# A minibinder on the strand surface of a spider MATH domain

The binder covers a patch of β-strands and neighbouring loops on a MATH domain-containing protein from the spider Araneus ventricosus. Aromatic and aliphatic side chains share this surface with polar and charged ones. Binding here is forecast from computed structures, and nothing is measured in an assay.

Target sequence: MAEASENRMVDIARDVDLGNSAHKFSYSFKLLNLRMTEPWTFRKKFSTGCESGPSSWSCEMVFHKVEDNGKVSFPVTIKRTDSGSNGLDVVVNPQIRDDFGRNLSERWVLQGGSILGGDAITRILEADFSNTEEGFCLILEFQVQIFIFVSSCHSPSTV

Starting 65-residue binder: SNLDNYVAFVLGNTVYVMDEDGNIVFSVPVKGYSSFSEEPKLRFIDDETLEVETDGRIFLLKRVQ

Structure prediction before any mutation:
Amino acid sequence: MAEASENRMVDIARDVDLGNSAHKFSYSFKLLNLRMTEPWTFRKKFSTGCESGPSSWSCEMVFHKVEDNGKVSFPVTIKRTDSGSNGLDVVVNPQIRDDFGRNLSERWVLQGGSILGGDAITRILEADFSNTEEGFCLILEFQVQIFIFVSSCHSPSTV
Amino acid sequence: SNLDNYVAFVLGNTVYVMDEDGNIVFSVPVKGYSSFSEEPKLRFIDDETLEVETDGRIFLLKRVQ
């Protein structure tokens, strides 16, 4: 019996003006049965609406099964897919909450500075559920939110 | 208020603090920060205060009401 990770995804990607400094994108979904043997991959492509220098991105996060010892890893990759030669900053913050509202990823971020077109950055989020008493064995659902920020070409805040 | 679920990051020359719902609750330009400089180090020192260390300088950012 394979119970795949839940893919009820609410796409909340928005281009939010953070004082003309950044574009914000967010995605929310629920995962079931992280103890499954098959990894599940979140994958989304998005583009900024920056008129003078739009950029395109691909975000990928792999949700591996939770090991028998309660440990798990989630590789996060952000790739700039346009061909622009201007450097852009990017931040990815995945937040993983269990049935009790506990944030299992806390303050973890993937941050890349001056990312050029065609470049990619990967970091691995590691979590340890071994200190979750019987609760881990009973926790079957995780709420995931992924926040992504990309610097604006139109209103750079540097110099 | 409790900042255990808040995230801090730098984008351009601005430090941002984001709550668990994705709302920006602090946003402060860091004067003297260079985009070619070392990556700033961010640390919450209590429920309302974020420490930013960059270029050998330390900034304390307090939650704005």

In the starting model, binder F9, L11, M18 and I24 gather around target F149. Binder backbone groups form hydrogen bonds with target K24, D89, R107 and Q111. Every substitution below is made in the binder, on the running best, which is initially the starting design.

## 1. F9W, E20V, N23Q, F44L

Introducing F9W, E20V, N23Q and F44L is predicted to lower binding. In the starting design, binder F9 rests on target V91 and F149, and binder F44 on target R107, while the other two positions only graze the surface. The variant has no reliable pose. Tryptophan may crowd the first site and leucine may cover less of the arginine, but these effects cannot be separated.

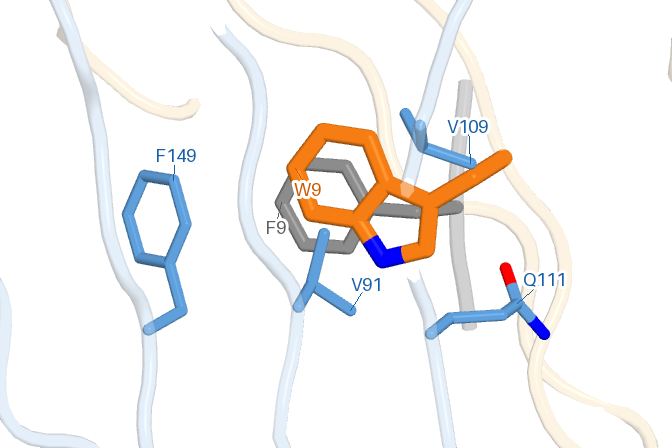
F9W beside target V91, V109, Q111 and F149, with the old side chain gray, the new one orange and target residues blue. Only one of the repeated predictions is pictured each time, with dashes for its possible hydrogen bonds; a bond that most other predictions lack is treated as absent in the text.

## 2. D4H, Y16H, D19S, D21E

If D4H, Y16H, D19S and D21E are introduced, the predicted verdict is impairment. All four original residues are peripheral; binder Y16, for example, just brushes target L18 and S21. Such light contacts do not explain why the variant lacks a dependable pose.

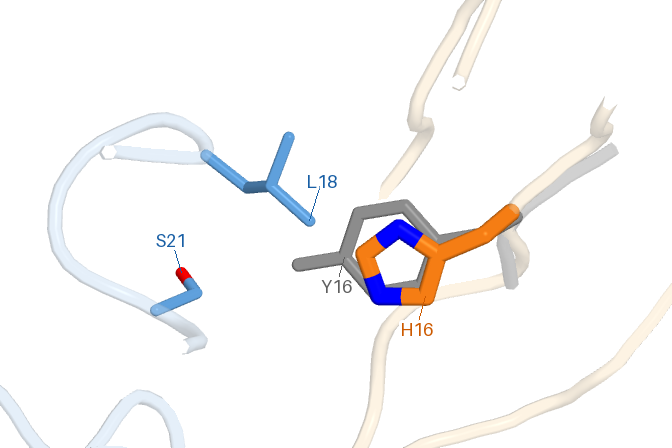
Y16H near target L18 and S21, with the variant laid onto the earlier pose.

## 3. F9H

In the F9H variant, predicted recognition is far poorer than in the running best. This substitution alone leaves the model unable to place the binder with confidence. Histidine keeps a ring but is smaller and more polar, so the site formed by target V91 and F149 probably needs the nonpolar face of phenylalanine.

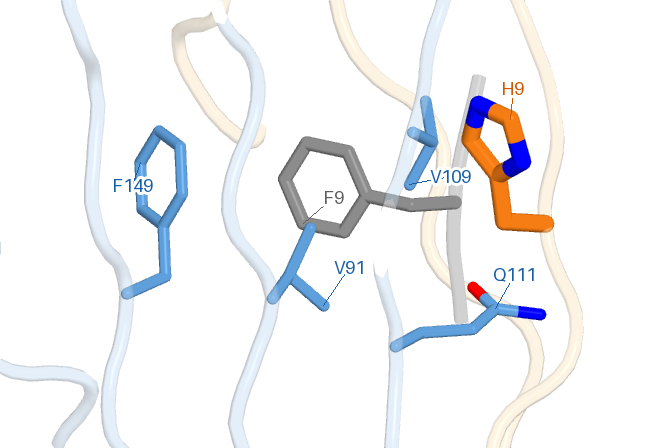
F9H among target V91, V109, Q111 and F149.

## 4. N5D, A8P, V28T, S35K

With N5D, A8P, V28T and S35K, predicted binding improves over the running best. Binder P8 lightly touches target R107 as well as the V109 that alanine reached, and the other new residues make no lasting contact. The contacts do not account for the gain, although proline might stiffen the first strand. All four substitutions are carried forward.

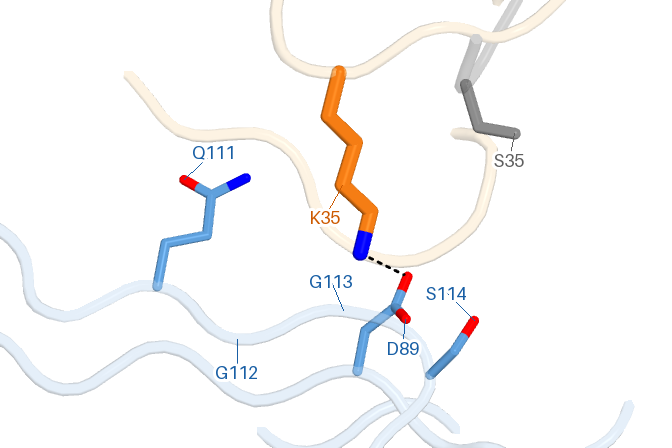
S35K near target D89, Q111 and S114, with the old binder laid onto the new pose.

## 5. V10Y, L11N, E20Y, I24H

The predicted binding verdict for V10Y, L11N, E20Y and I24H is a worsening. In the running best, binder L11 nestles among target A22, D89, V90, F149, V150 and S151, and binder I24 lies on target L18 and F149. Both become polar, which plausibly suits these largely nonpolar sites badly. Tyrosine also cannot keep the salt bridge that binder E20 now makes with target R97. No trustworthy pose emerges.

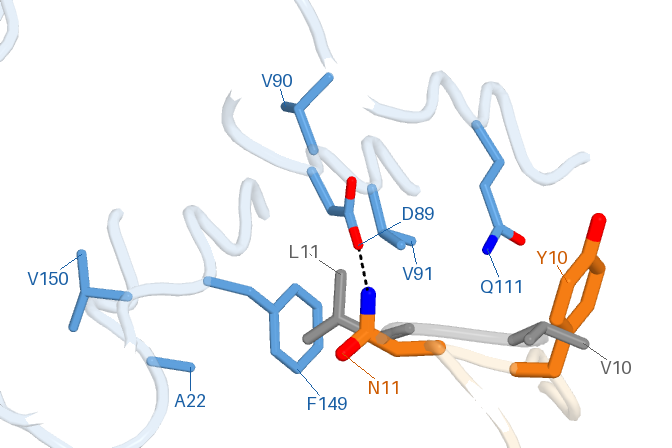
L11N and V10Y with target A22, D89, V90, Q111 and F149.

## 6. V7Y, P8K, V10A, Y16R

The variant with V7Y, P8K, V10A and Y16R is predicted to be strongly affinity-lowering. Three substitutions fall in the first strand, where binder V7 leans on target N93 and the backbone of binder V10 bonds to target Q111. Alanine retains those backbone atoms but favors strands less than valine does. A disturbed strand could explain the uncertain pose, though no single cause is isolated.

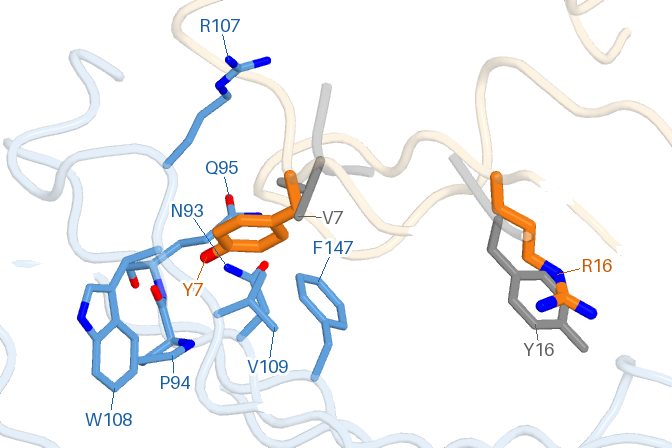
V7Y and Y16R with target N93, R107, V109 and F147, the variant laid onto the earlier pose.

## 7. I24V

Introducing I24V is expected to leave binding about the same. Valine is one carbon shorter but still reaches target L18 and F149, so this site appears to tolerate a smaller branched side chain. Elsewhere, gains such as a salt bridge from binder D4 to target R107 accompany the loss of binder L11 packing against target A22 and S151. The running best keeps isoleucine.

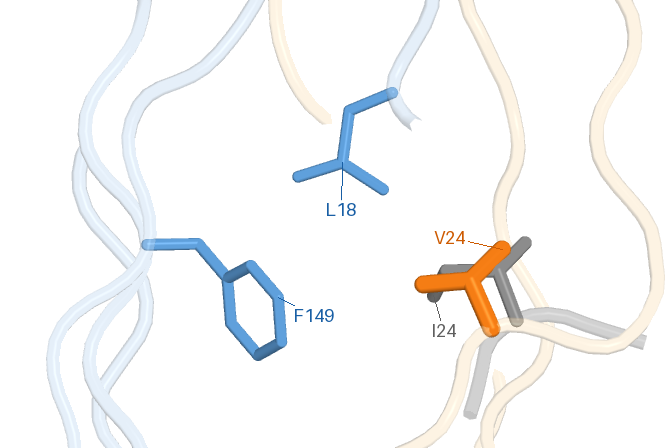
I24V against target L18 and F149.

## 8. L3H, D4A, L11F, I24H

If L3H, D4A, L11F and I24H are introduced, the forecast is severe impairment, with no well-defined pose. Binder L3 and D4 only skim target R107, so the packed positions are the likelier causes. Phenylalanine may be too broad for the site of binder L11, and histidine again brings polarity to target L18 and F149.

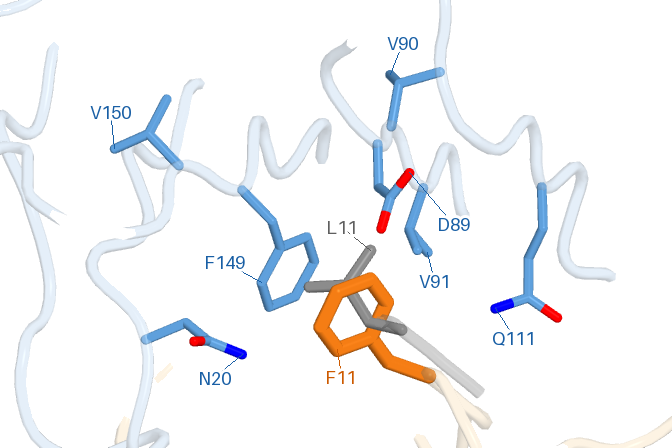
L11F among target D89, V90, V91, F149 and V150.

## 9. L3Q, V10H, E20Q, G22M

In the L3Q, V10H, E20Q and G22M variant, modelled recognition is much poorer than in the running best. Glutamine lacks the charge that pairs binder E20 with target R97. Methionine adds bulk where the backbone of binder G22 approaches target K24 closely enough to form a hydrogen bond. Either could contribute to the unresolved pose, as could the other two substitutions.

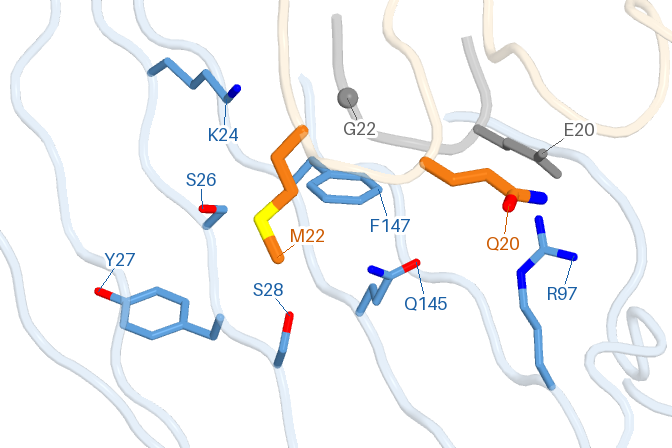
G22M and E20Q near target K24, R97, Q145 and F147.

## 10. L3K, Y6T, F9R, Y33H

With L3K, Y6T, F9R and Y33H, predicted binding deteriorates sharply, and the binder finds no convincing placement. Arginine puts a charge where binder F9 meets target V91 and F149, a mismatch consistent with the F9H result. Lysine at binder position 3 may also repel target R107, which bonds to the backbone of binder Y6.

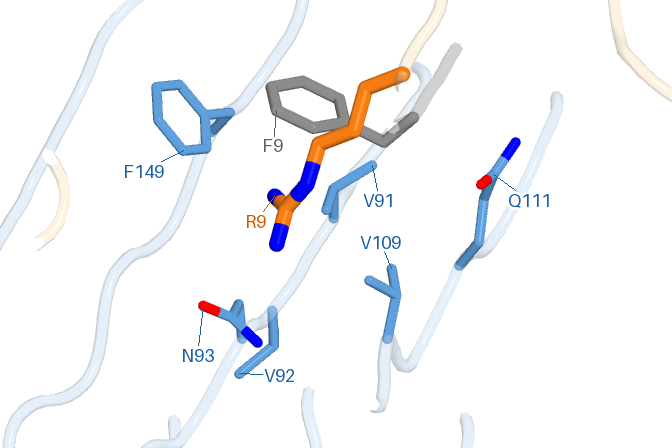
F9R near target V91, N93, V109 and F149, with the variant laid onto the earlier pose.

## 11. F9Y, M18W, G22T, K35L

For F9Y, M18W, G22T and K35L, the computed binding verdict is much worse. Binder M18 fits its flexible chain against target N93, F147 and F149, where a rigid tryptophan may not settle. Tyrosine adds a hydroxyl to the nonpolar contact of binder F9, and threonine adds a branch at binder G22. With no reliable pose, the responsibility cannot be divided.

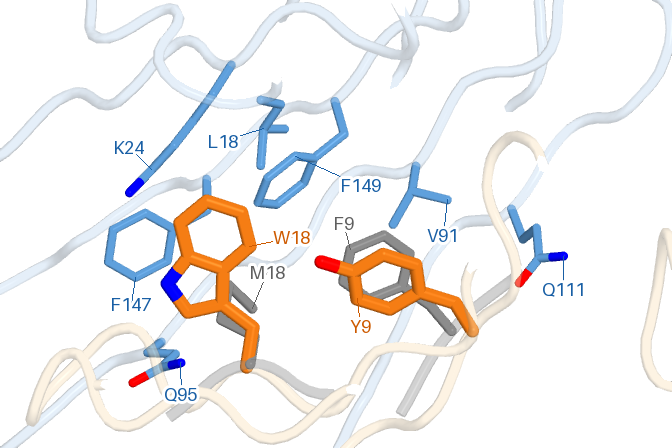
M18W and F9Y with target V91, F147 and F149, the variant laid onto the earlier pose.

## 12. V15L

Variant V15L is predicted to be affinity-enhancing. Neither valine nor leucine at this position in the binder's second strand touches the target consistently, but binder E39 gains a salt bridge with target R107. The effect is presumably indirect, perhaps through altered packing within the binder. V15L joins the running best.

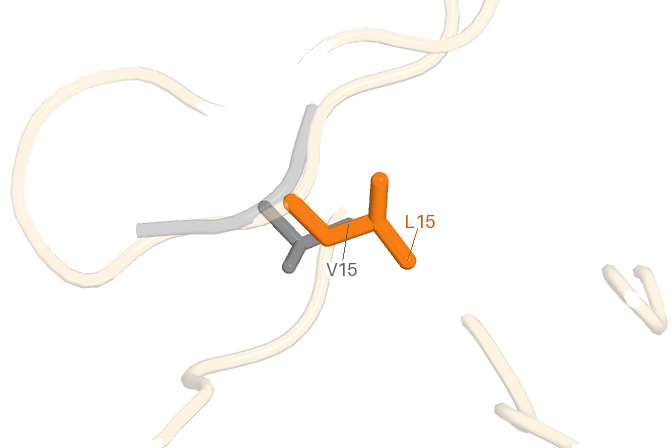
V15L, with no target residue close enough to be drawn.

## 13. N13L, M18Y, E39D, P40Y

Introducing N13L, M18Y, E39D and P40Y is expected to lower binding greatly, and the pose becomes indeterminate. A rigid ring again replaces binder M18 beside target F147 and F149. Two links to target R107 are also at risk: aspartate shortens the reach of the binder E39 salt bridge, and tyrosine may reshape the hydrogen-bonded backbone at binder P40.

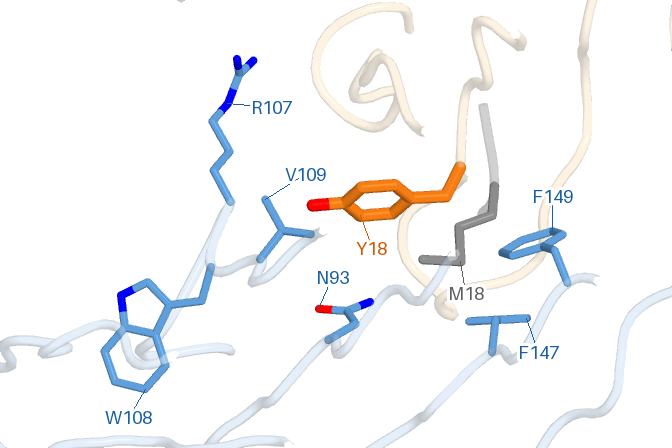
M18Y among target N93, R107, F147 and F149.

## 14. G22V

If G22V is introduced, the predicted verdict is a large impairment. Valine gains packing against target F147, but the backbone hydrogen bond to target K24 disappears. Binder V7, M18 and I24 also lose their packing against target N93, F147 and F149, respectively. Glycine probably allows a loop shape or a close approach that a larger residue prevents, which also fits the methionine and threonine variants.

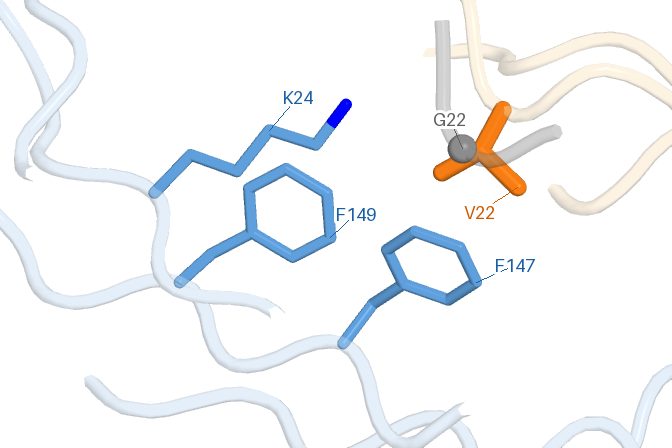
G22V beside target K24, F147 and F149.

## 15. N13K, S37T, F44Q, R63K

In the N13K, S37T, F44Q and R63K variant, predicted recognition is improved over the running best. Binder N13 only grazes target S157, and binder F44 has already lost its original contact with target R107. None of the new residues engages the target steadily, so direct contacts leave the gain unexplained. All four are carried forward.

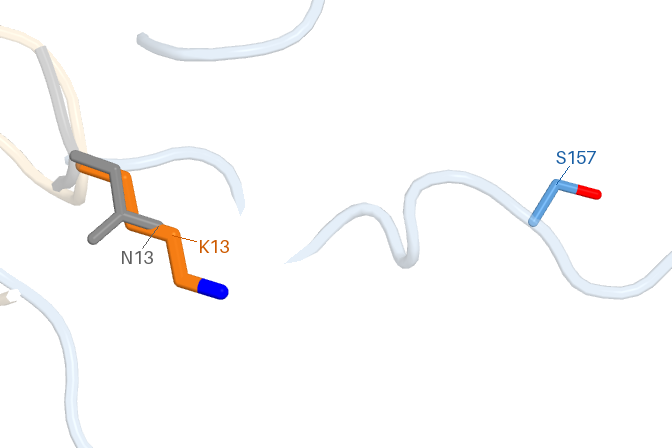
N13K near target S157.

## 16. M18Q, D21R, Y33T, T37N

With M18Q, D21R, Y33T and T37N, modelled binding falls far below the running best. Binder Q18 still lies against target F147 and F149 and forms a hydrogen bond with target N93, yet its amide may be a poor substitute for methionine beside those rings. Binder R21 loses a faint contact with target K24, which it could repel. The other two positions make no sustained contact, and no substitution is isolated.

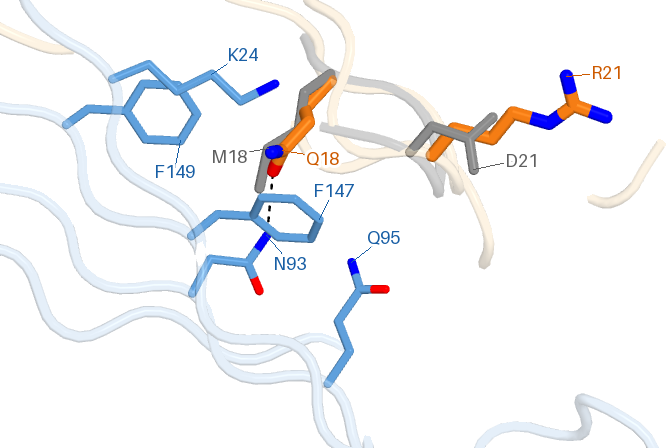
M18Q and D21R with target K24, N93, F147 and F149.

## 17. L3I, E20S, S34R, L42E

The predicted binding verdict for L3I, E20S, S34R and L42E is a marked worsening. The pose shifts, and binder E42 gains packing and a salt bridge with target R107. However, binder position 3 loses its backbone hydrogen bond to that arginine, and binder S20 cannot keep the salt bridge with target R97. The new ion pair apparently fails to offset the other changes.

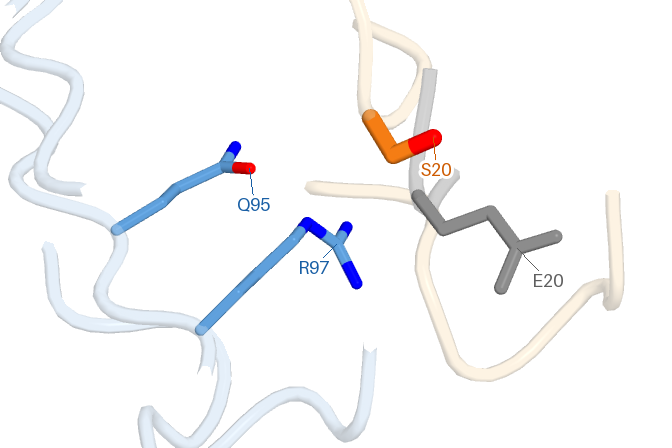
E20S near target Q95 and R97.

## 18. D21T, G22P, K35L, F36V

The variant with D21T, G22P, K35L and F36V is predicted to be strongly affinity-lowering, with no credible pose. Proline restricts the backbone where binder G22 bonds to target K24, making it a likely cause in light of G22V. The substitutions also replace binder K35, which by now rests on target Q111, and shrink its neighbour F36.

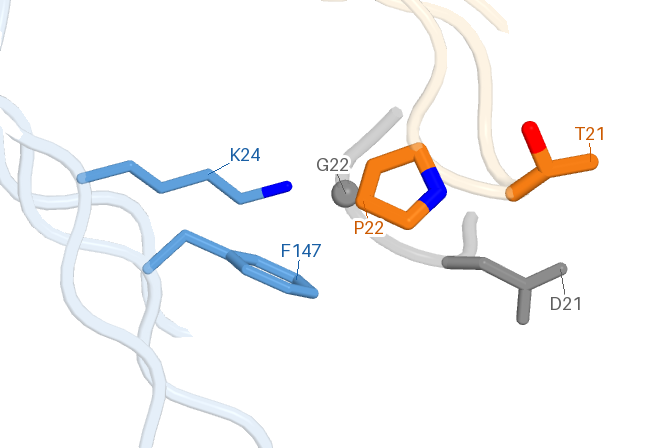
G22P and D21T beside target K24 and F147.

## 19. L3N, F9R, L11F, K35R

Introducing L3N, F9R, L11F and K35R is predicted to lower binding substantially. Both of the first strand's contacts with target F149 are altered, with charge at binder position 9 and extra bulk at 11. These probably matter more than the conservative K35R beside target Q111, but the model offers no secure pose to check this against.

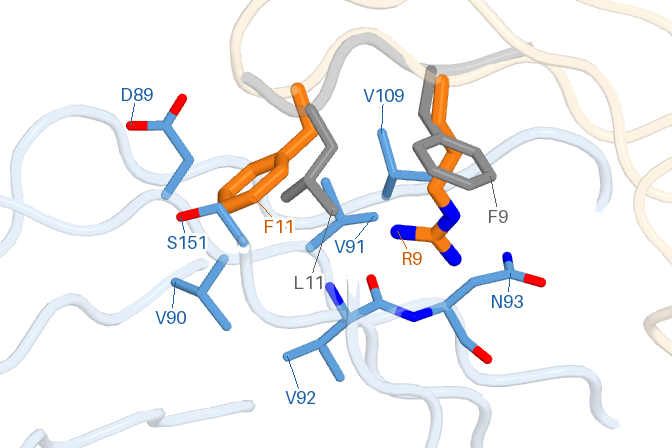
L11F and F9R with target D89, V90, V91 and N93, the variant laid onto the earlier pose.

## The resulting design

The best design overall is variant 15, carrying N5D, A8P, N13K, V15L, V28T, S35K, S37T, F44Q and R63K. Its predicted binding is far better than that of the start, and its interface is modelled with confidence.

Final binder sequence: SNLDDYVPFVLGKTLYVMDEDGNIVFSTPVKGYSKFTEEPKLRQIDDETLEVETDGRIFLLKKVQ

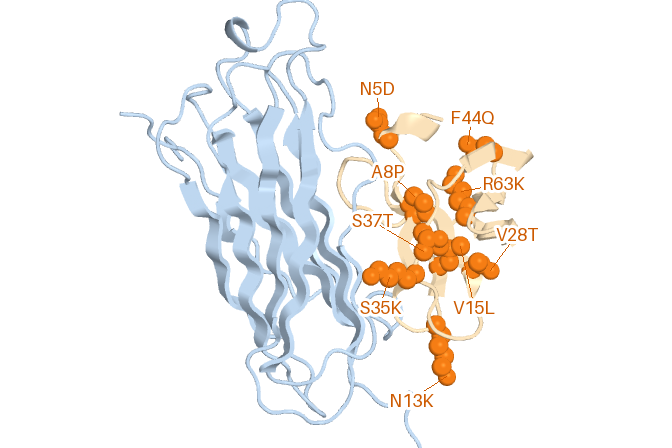
The final complex, with the target pale blue, the binder pale orange and side chains that differ from the start as orange spheres.

## What this target wants from a binder

The predictions favor a closely fitted nonpolar cluster around target F149: phenylalanine at binder position 9, leucine at 11, methionine at 18, and isoleucine or valine at 24. They also favor glycine at binder position 22, whose backbone bonds to target K24. The evidence is most direct at positions 9, 22 and 24, where single substitutions are tested; the preferences at 11 and 18 are inferred from combinations.

Around this cluster, the favored design keeps backbone hydrogen bonds from binder L3 and Y6 to target R107, from binder V10 to target Q111, and from binder G12 to target D89. Binder K35 rests on target Q111, and binder E20 supplies an acidic partner for target R97, although neither contribution is isolated.

The predictions disfavor polar, charged or bulkier side chains in the cluster, and every tested replacement of binder G22. An added hydrogen bond or salt bridge does not ensure better predicted binding. The gains come instead from positions with little or no direct contact, changed while the central side chains stay in place.